# Nanobody design against a bacterial DUF6933 domain-containing protein

Target, a DUF6933 domain-containing protein: MQLIRCTKKLQKEIGLKNDALVQPDPTPSLLGSWHANLIIIGQSRCVLFVNDKTLFNFLIPDVPKEQFCQLDRLFRDFLQCILAEEGFDTTTTDKILQEYAEIGFANTNSKSVLGSMNDLAQHYKYHIEDAGGVHSYMIPQIVHDLNRMPMSAIAACYPIDALRELYKA

Starting nanobody (VHH), numbered sequentially along the chain: QVQLVESGGGLVQPGGSLRLSCVDSRSSRFVLSMNWYRQAPGKERELVAALAMDGRTDYADSVKGRFTISRDNAKNTVYLQMRDLKPEDTAVYYCNLEVSFRSEYNPWGQGTQVTVSS

In silico complex, binder last:
């Protein structure tokens, strides 16, 4: 089981109660846990995911309220799309997605990842609004570009480079 | 703008086969599902086949075992292979991509006519 560490704002939107949160279980895995936050852009609910190890990131735009109960499935579906866009082969993509076959939701535990996530959220909001909003066909390009932005928490390495290094063929 | 172009429709005898194609002119999009719908005269548009990104398929009961949905990612093309065609399969067939949770943002093709007649 892998963890998605949700902010309190996102937990409320999912409908998570404190007793439904998963205790930390250090399952050995290559890519590991993620942090997630609810980002409001205009009137739309978006969810930003940031990987704890690599700061690889993506945003799911315009999630309807009824879909938050399936956020684990949405995470896997969008991650699969983004990995394909980044040119990962089917074998590597399947290996990555198998780490997330079971997902537990947990509290946040990293000021550093939260700080990076807040920085990314400002960039996502700016660029999505500049591209015409949450229905823009430019959102995949925005995700691509923001994984090629230097992040202070991972030195001079881009998030996409950190991800590729974990799965170096 | 996403542009969907269907092709491969036409007139065919009962028992015949056709393969419909749908080309997505955009090479990149978060596509949740690729769908084929059909609409016969005087009837509502109905889902015929769906292919999710994880490979799951769903078919209308009336076409199960006769129709197969597939995709070629290199060509940005989704296919509907139709076999053992029947007069009741006569309809305009539409390609649809699910790219948003709001249906008004999900693009449709213009449709291709399939006519099954002796």
């Amino acid at each position: 089981m892998q963890l998605i560490r949700c902010t309190k704002k996102l937990q409320k939107e999912i409908g998570l109660k404190n007793d439904a949160l998963v205790q930390p279980d250090p399952t050995p895995s290559l890519l590991g846990s993620w942090h997630a936050n609810l980002i409001i852009i205009g009137q739309s609910r978006c969810v930003l995911f940031v990987n704890d190890k690599t700061l690889f990131n993506f945003l799911i735009p315009d999630v309807p309220k009824e879909q938050f109960c399936q956020l684990d499935r949405l995470f896997r579906d969008f991650l699969q799309c983004i990995l394909a866009e980044e040119g990962f082969d089917t074998t590597t993509t399947d290996k990555i997605l198998q780490e997330y076959a079971e997902i537990g939701f947990a509290n946040t535990n990293s000021k550093s990842v939260l700080g990076s996530m807040n920085d990314l959220a400002q960039h996502y909001k700016y660029h999505i609004e500049d591209a015409g909003g949450v229905h823009s066909y430019m959102i995949p390009q925005i995700v691509h570009d923001l994984n090629r932005m230097p992040m202070s928490a991972i030195a001079a390495c881009y998030p996409i480079d950190a991800l590729r290094e974990l799965y170096k063929a | 703008q996403v542009q969907l172009v269907e092709s491969g429709g036409g007139l065919v005898q009962p028992g015949g086969s056709l393969r419909l194609s749908c080309v997505d002119s955009r090479s990149s999009r978060f596509v949740l599902s690729m769908n084929w719908y059909r609409q016969a005269p005087g009837k509502e548009r109905e889902l015929v086949a769906a292919l999710a990104m994880d490979g799951r398929t769903d078919y209308a009961d009336s076409v199960k075992g006769r129709f197969t949905i597939s995709r070629d990612n290199a060509k940005n093309t989704v296919y509907l292979q139709m076999r053992d065609l029947k007069p009741e399969d006569t309809a305009v067939y539409y390609c649809n991509l699910e790219v948003s949770f709001r249906s008004e943002y999900n693009p449709w093709g213009q449709g291709t006519q399939v006519t099954v007649s002796s």

Every structure and effect described here comes from computation, not measurement.

## Step 1: F101L

Binder F101, in CDR3, packs against target V63, P64, Q67 and L74. Between F101L and the starting design, the predicted binding advantage goes to the variant, which becomes the baseline.

L101 gives up target Q67 and reaches F78, so leucine probably fits this hydrophobic patch better than a flat ring. Elsewhere, binder L32 gains target D77, binder R102 gains target P64, and binder R56 no longer sits near the like-charged target R73.

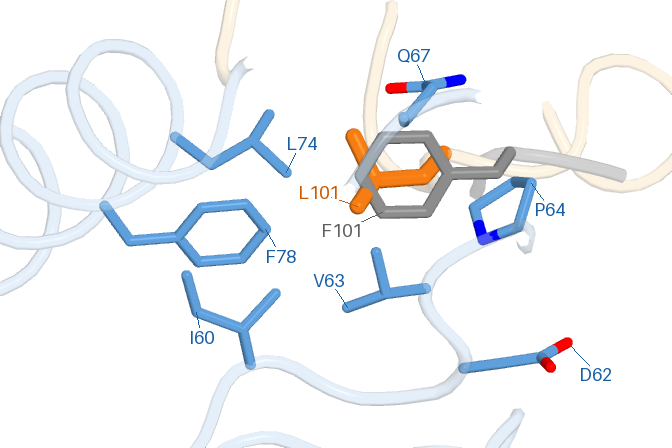
F101L near target V63, P64, Q67, L74 and F78, with the old side chain gray, the new one orange and target residues blue. Here and below, any dashes link polar atoms that lie close in one sampled model; some don't hold up in repeat predictions, and the text doesn't count them.

## Step 2: L32G

Binder L32, in CDR1, rests on target D77 and F78, both helical residues. L32G is expected to weaken binding sharply, and the baseline stays.

The variant has no reliable pose. Glycine removes the side chain and loosens the backbone, which likely costs both the packing on target F78 and some of the loop's shape.

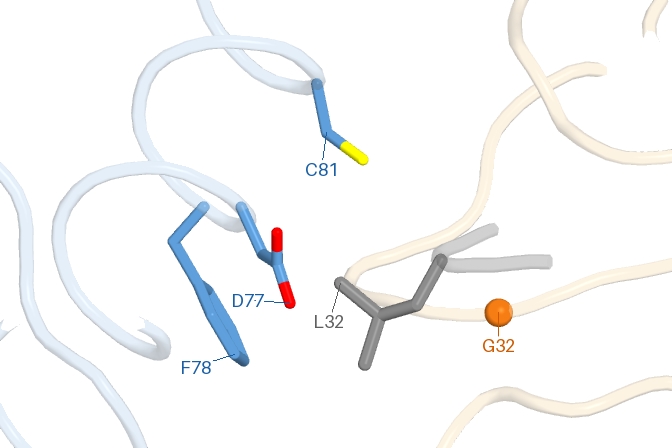
L32G beside target D77, F78 and C81.

## Step 3: F30L+L32M+M53L

In CDR1, binder F30 touches target F78, C81, I82, P140 and V143, while binder L32 touches target D77 and F78. In CDR2, binder M53 lies against target Q80 and C81, with a backbone hydrogen bond to Q80. For this binder, the combination is predicted to hinder binding and is dropped.

L30 contacts only target I82, E85 and P140. M32 sits on target F78 and C81, and L53 shifts to target A84 without the hydrogen bond. Any of these changes could explain the decline.

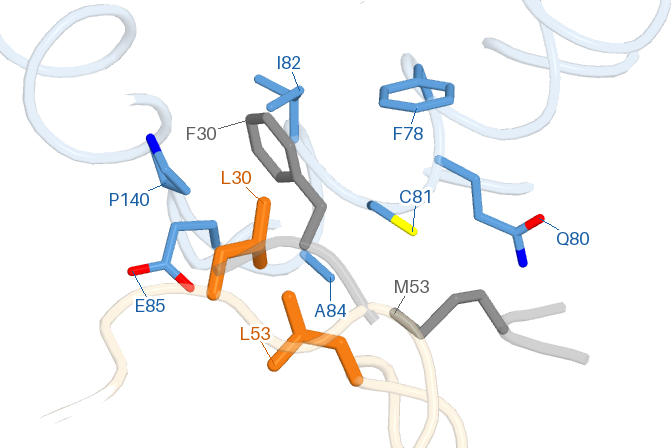
F30L and M53L among target F78, Q80, C81, I82, A84, E85 and P140.

## Step 4: R26T+S28D+L32A

All three positions are in CDR1. Binder R26 has no consistent partner, S28 grazes target Y137 and P140, and L32 packs on target D77 and F78. Against the baseline, the variant is at a large disadvantage in predicted binding and is not kept.

No dependable pose emerges. Shortening binder L32 is a plausible cause given step 2, but the three mutations cannot be separated.

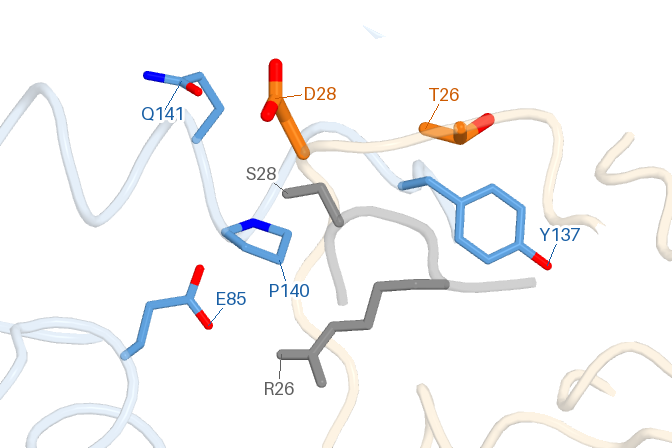
S28D and R26T near target E85, Y137, P140 and Q141.

## Step 5: L32N

This mutation puts an amide in place of the binder leucine that lies on target D77 and F78. L32N is expected to weaken binding greatly, so leucine stays.

The variant cannot be placed on the target with confidence. Asparagine is close to leucine in size but polar, which suggests that the surface at target F78 needs hydrophobic character as well as bulk.

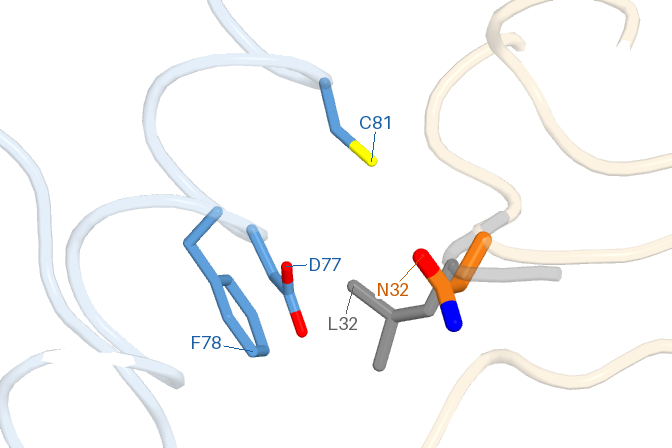
L32N next to target D77, F78 and C81.

## Step 6: F30P

The ring of binder F30 spans target F78, C81, I82, P140 and V143, which belong to two helical stretches. For this binder, F30P hinders predicted binding and is set aside.

P30 keeps target C81 and P140 and adds E85, but loses F78, I82 and V143. Proline is probably too short to fill the space between the helices. Leucine at this position also misses target F78 and V143 in step 3.

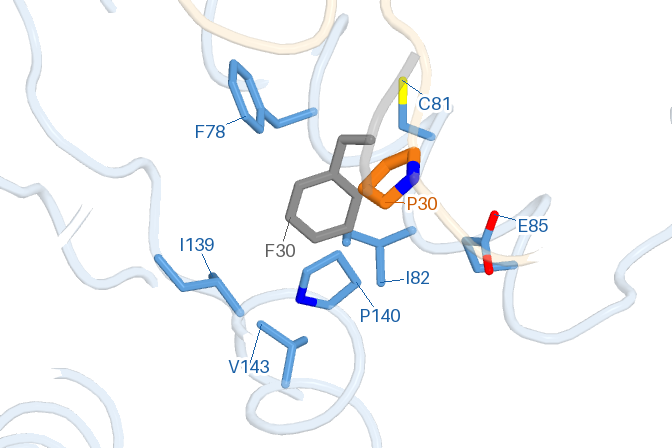
F30P with target F78, C81, I82, E85, P140 and V143.

## Step 7: V31L+L101I+R102S

Binder V31, in CDR1, only brushes target C81. In CDR3, L101 covers target V63, P64, L74 and F78, while R102 packs against target D62, P64 and H135 and forms a salt bridge with D62. Compared with the variant, the baseline holds a large advantage in predicted binding and is retained.

The model finds no convincing pose. Serine cannot make the salt bridge, and isoleucine changes the shape offered to the hydrophobic patch, but this step isolates neither effect.

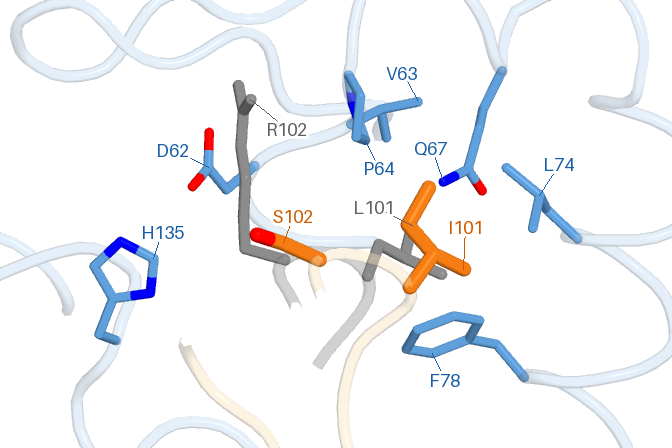
L101I and R102S, laid onto the earlier design's pose, near target D62, V63, P64, L74, F78 and H135.

## Step 8: R102Y

Binder R102 pairs its positive charge with target D62 and lies along target P64 and H135, all in loops. R102Y is expected to weaken binding severely, so arginine stays.

The variant's position on the target is uncertain. Tyrosine is large and can hydrogen bond but is uncharged, so the likely loss is the salt bridge, perhaps along with arginine's flexible reach.

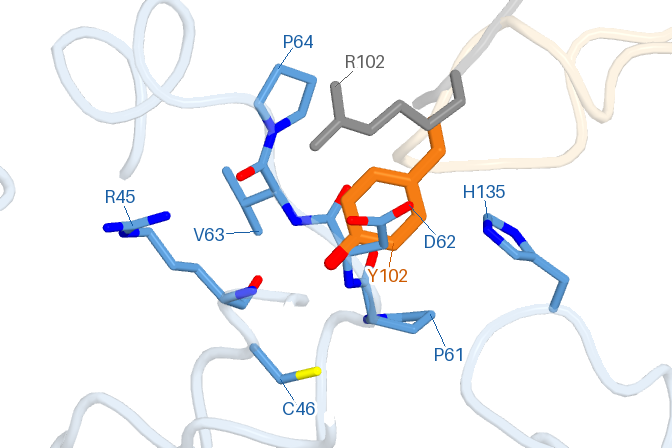
R102Y, laid onto the earlier design's pose, beside target D62, P64 and H135.

## Step 9: F30W

Binder F30 sits among target F78, C81, I82, P140 and V143. For this binder, F30W is predicted to help binding, and it joins F101L in the baseline.

W30 keeps all of those partners and also reaches target I139. The larger ring probably fills the hydrophobic space more completely, which fits the poorer predictions for the variants with leucine or proline here.

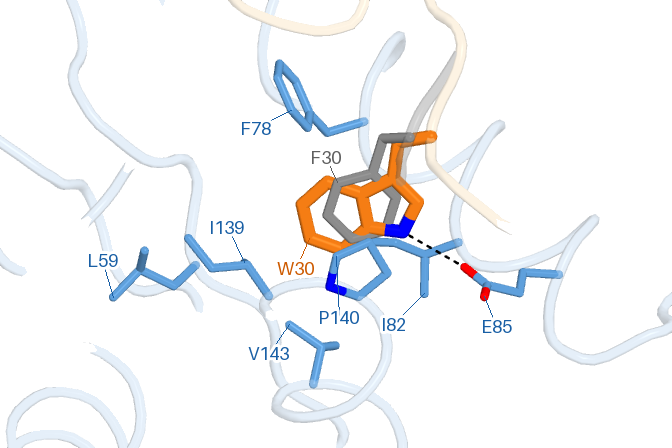
F30W among target F78, I82, I139, P140 and V143.

## Step 10: D54N

Binder D54, in CDR2, makes only glancing contact with target Q80. D54N and the baseline are roughly tied in predicted binding, so aspartate stays.

N54 touches target Q80 just as lightly. The two side chains are similar in size and both polar, and the negative charge appears to matter little in this design.

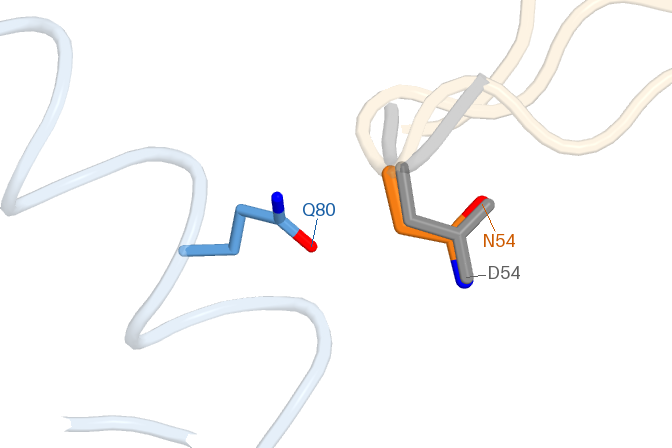
D54N near target Q80.

## Step 11: R26K+S28I+M53I

In the current baseline, binder R26 packs against target Y137, S28 skims target E85, and M53 rests on target Q80 and C81. Together, the mutations are expected to improve binding, and all three are carried forward.

Neither K26 nor I28 has a lasting target contact. I53 keeps target Q80 and C81, adds D77 and makes a backbone hydrogen bond to Q80. Closer seating of CDR2 on the helix is a reasonable explanation, but M53I is not tested alone, and the CDR1 changes may act indirectly.

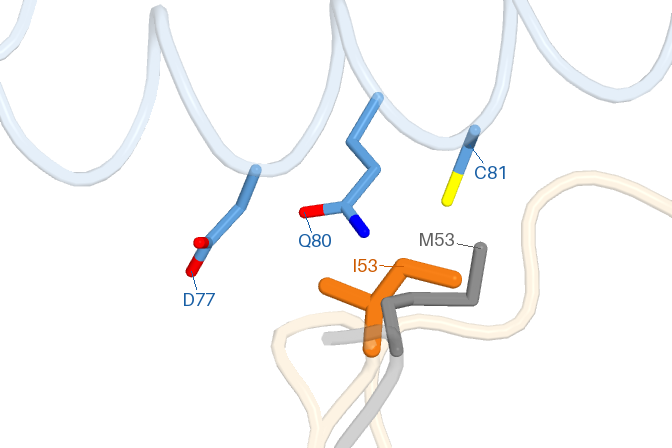
M53I against target D77, Q80 and C81.

## Step 12: I53R+D54V+Y105D

Binder I53 lies on target D77, Q80 and C81, with its backbone hydrogen bond to Q80. Binder D54 is now close to the like-charged target D77, and binder Y105, in CDR3, packs against target H135. For this binder, the combination strongly hinders predicted binding, leaving the baseline unchanged.

R53 keeps only target C81, V54 touches target Q80, and D105 brings a negative charge near target D62. Binder L32 loses target D77, and binder R102 loses target H135. A new backbone hydrogen bond from binder L101 to target Q67 apparently cannot offset the lost packing and added repulsion, though no single mutation can be blamed.

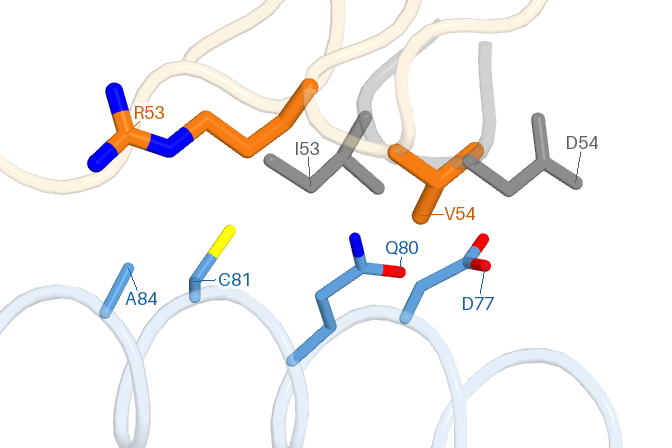
I53R and D54V near target D77, Q80, C81 and A84.

## Step 13: L101S+R102D+Y105H

In CDR3, binder L101 contacts target V63, P64, L74 and F78. Binder R102 forms the salt bridge to target D62 and touches P64 and H135, and binder Y105 also leans on target H135. Between this variant and the baseline, predicted binding favors the baseline by a wide margin, so nothing is carried over.

No trustworthy pose results. The variant removes a hydrophobic side chain and reverses the charge facing target D62, and either change could be enough.

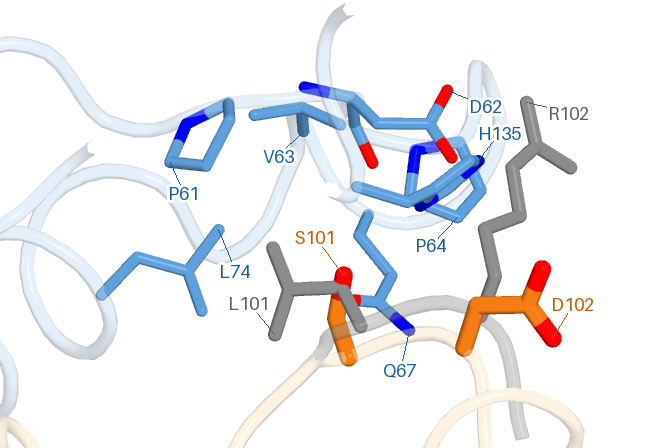
L101S and R102D near target D62, V63, P64, L74 and H135.

## Step 14: D54L

Binder D54 sits near target D77, where the two negative charges could repel. D54L is expected to weaken binding substantially and is not adopted.

The charge clash disappears and L54 packs on target Q80, but binder I53 loses its backbone hydrogen bond to that residue. Since asparagine is tolerated in step 10, on an earlier baseline, losing the charge is an unlikely cause. A small polar side chain may support the CDR2 conformation in a way leucine cannot.

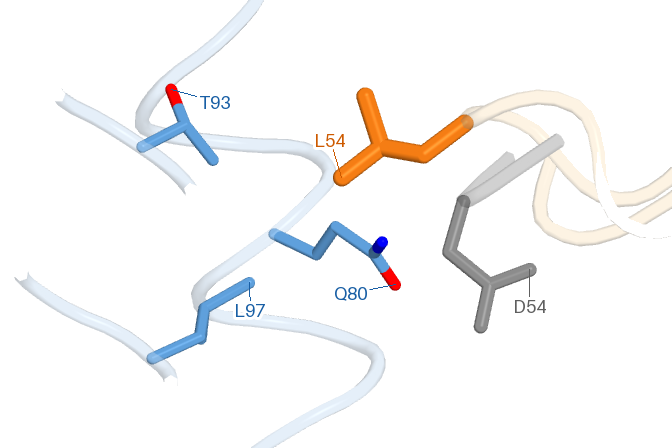
D54L near target Q80, T93 and L97, with the old binder laid onto the new pose.

## Step 15: L101I

Binder L101 nestles against target V63, P64, L74 and F78. For this binder, L101I is predicted to hinder binding severely, so leucine stays.

I101 keeps those partners and adds target Q67, while binder R102 loses target H135. These contacts do not explain so large a drop. Isoleucine branches closer to the backbone and may strain CDR3.

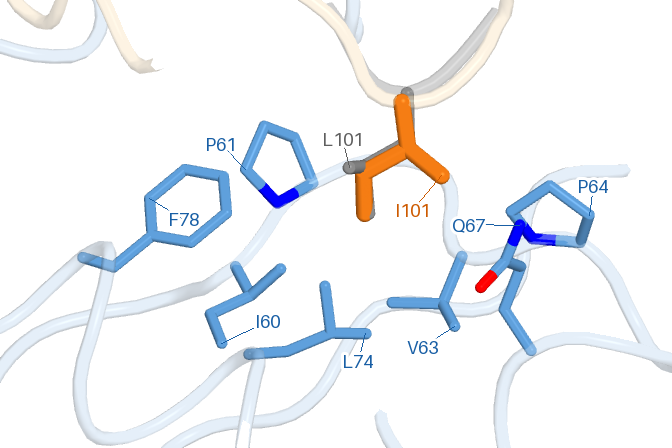
L101I among target V63, P64, Q67, L74 and F78.

## The best design

The best design is the step 11 variant, R26K+S28I+F30W+M53I+F101L. It is predicted to bind far better than the starting nanobody, and its interface is modelled with confidence.

Final sequence: QVQLVESGGGLVQPGGSLRLSCVDSKSIRWVLSMNWYRQAPGKERELVAALAIDGRTDYADSVKGRFTISRDNAKNTVYLQMRDLKPEDTAVYYCNLEVSLRSEYNPWGQGTQVTVSS

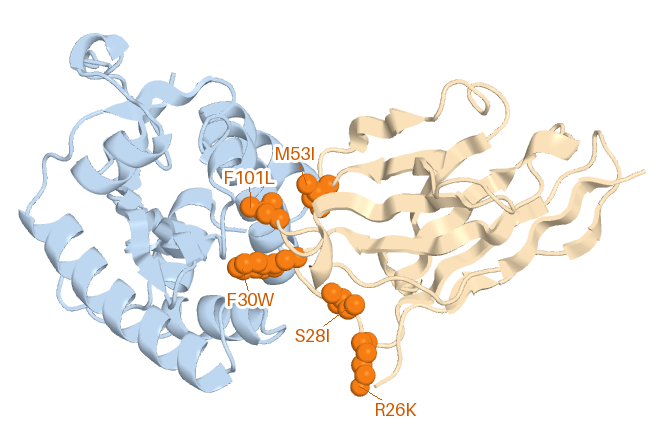
The whole final complex, with the target pale blue, the binder pale orange and side chains that differ from the start as orange spheres.

## What this target wants

The predictions favor hydrophobic side chains gathered around target F78. Tryptophan at binder position 30 bridges the helical stretches carrying target F78 and P140. Leucine at binder 32 covers target D77 and F78, and leucine at binder 101 fits target V63, P64, L74 and F78 better than phenylalanine or isoleucine.

Around this core, they favor arginine at binder 102 to pair with target D62, and a small polar residue at binder 54. Isoleucine at binder 53 seats on target D77, Q80 and C81, though its support comes from a combined change. Binder Y105 packs on target H135. Binder R29, never varied, touches target P140, forms a salt bridge with E85 and hydrogen bonds to Q141.

The predictions argue against shrinking binder position 30, putting glycine or a polar residue at 32, leucine at 54 or isoleucine at 101, and removing the positive charge at 102. Acidic residues facing target D62 also look unfavorable, although they appear only in combinations.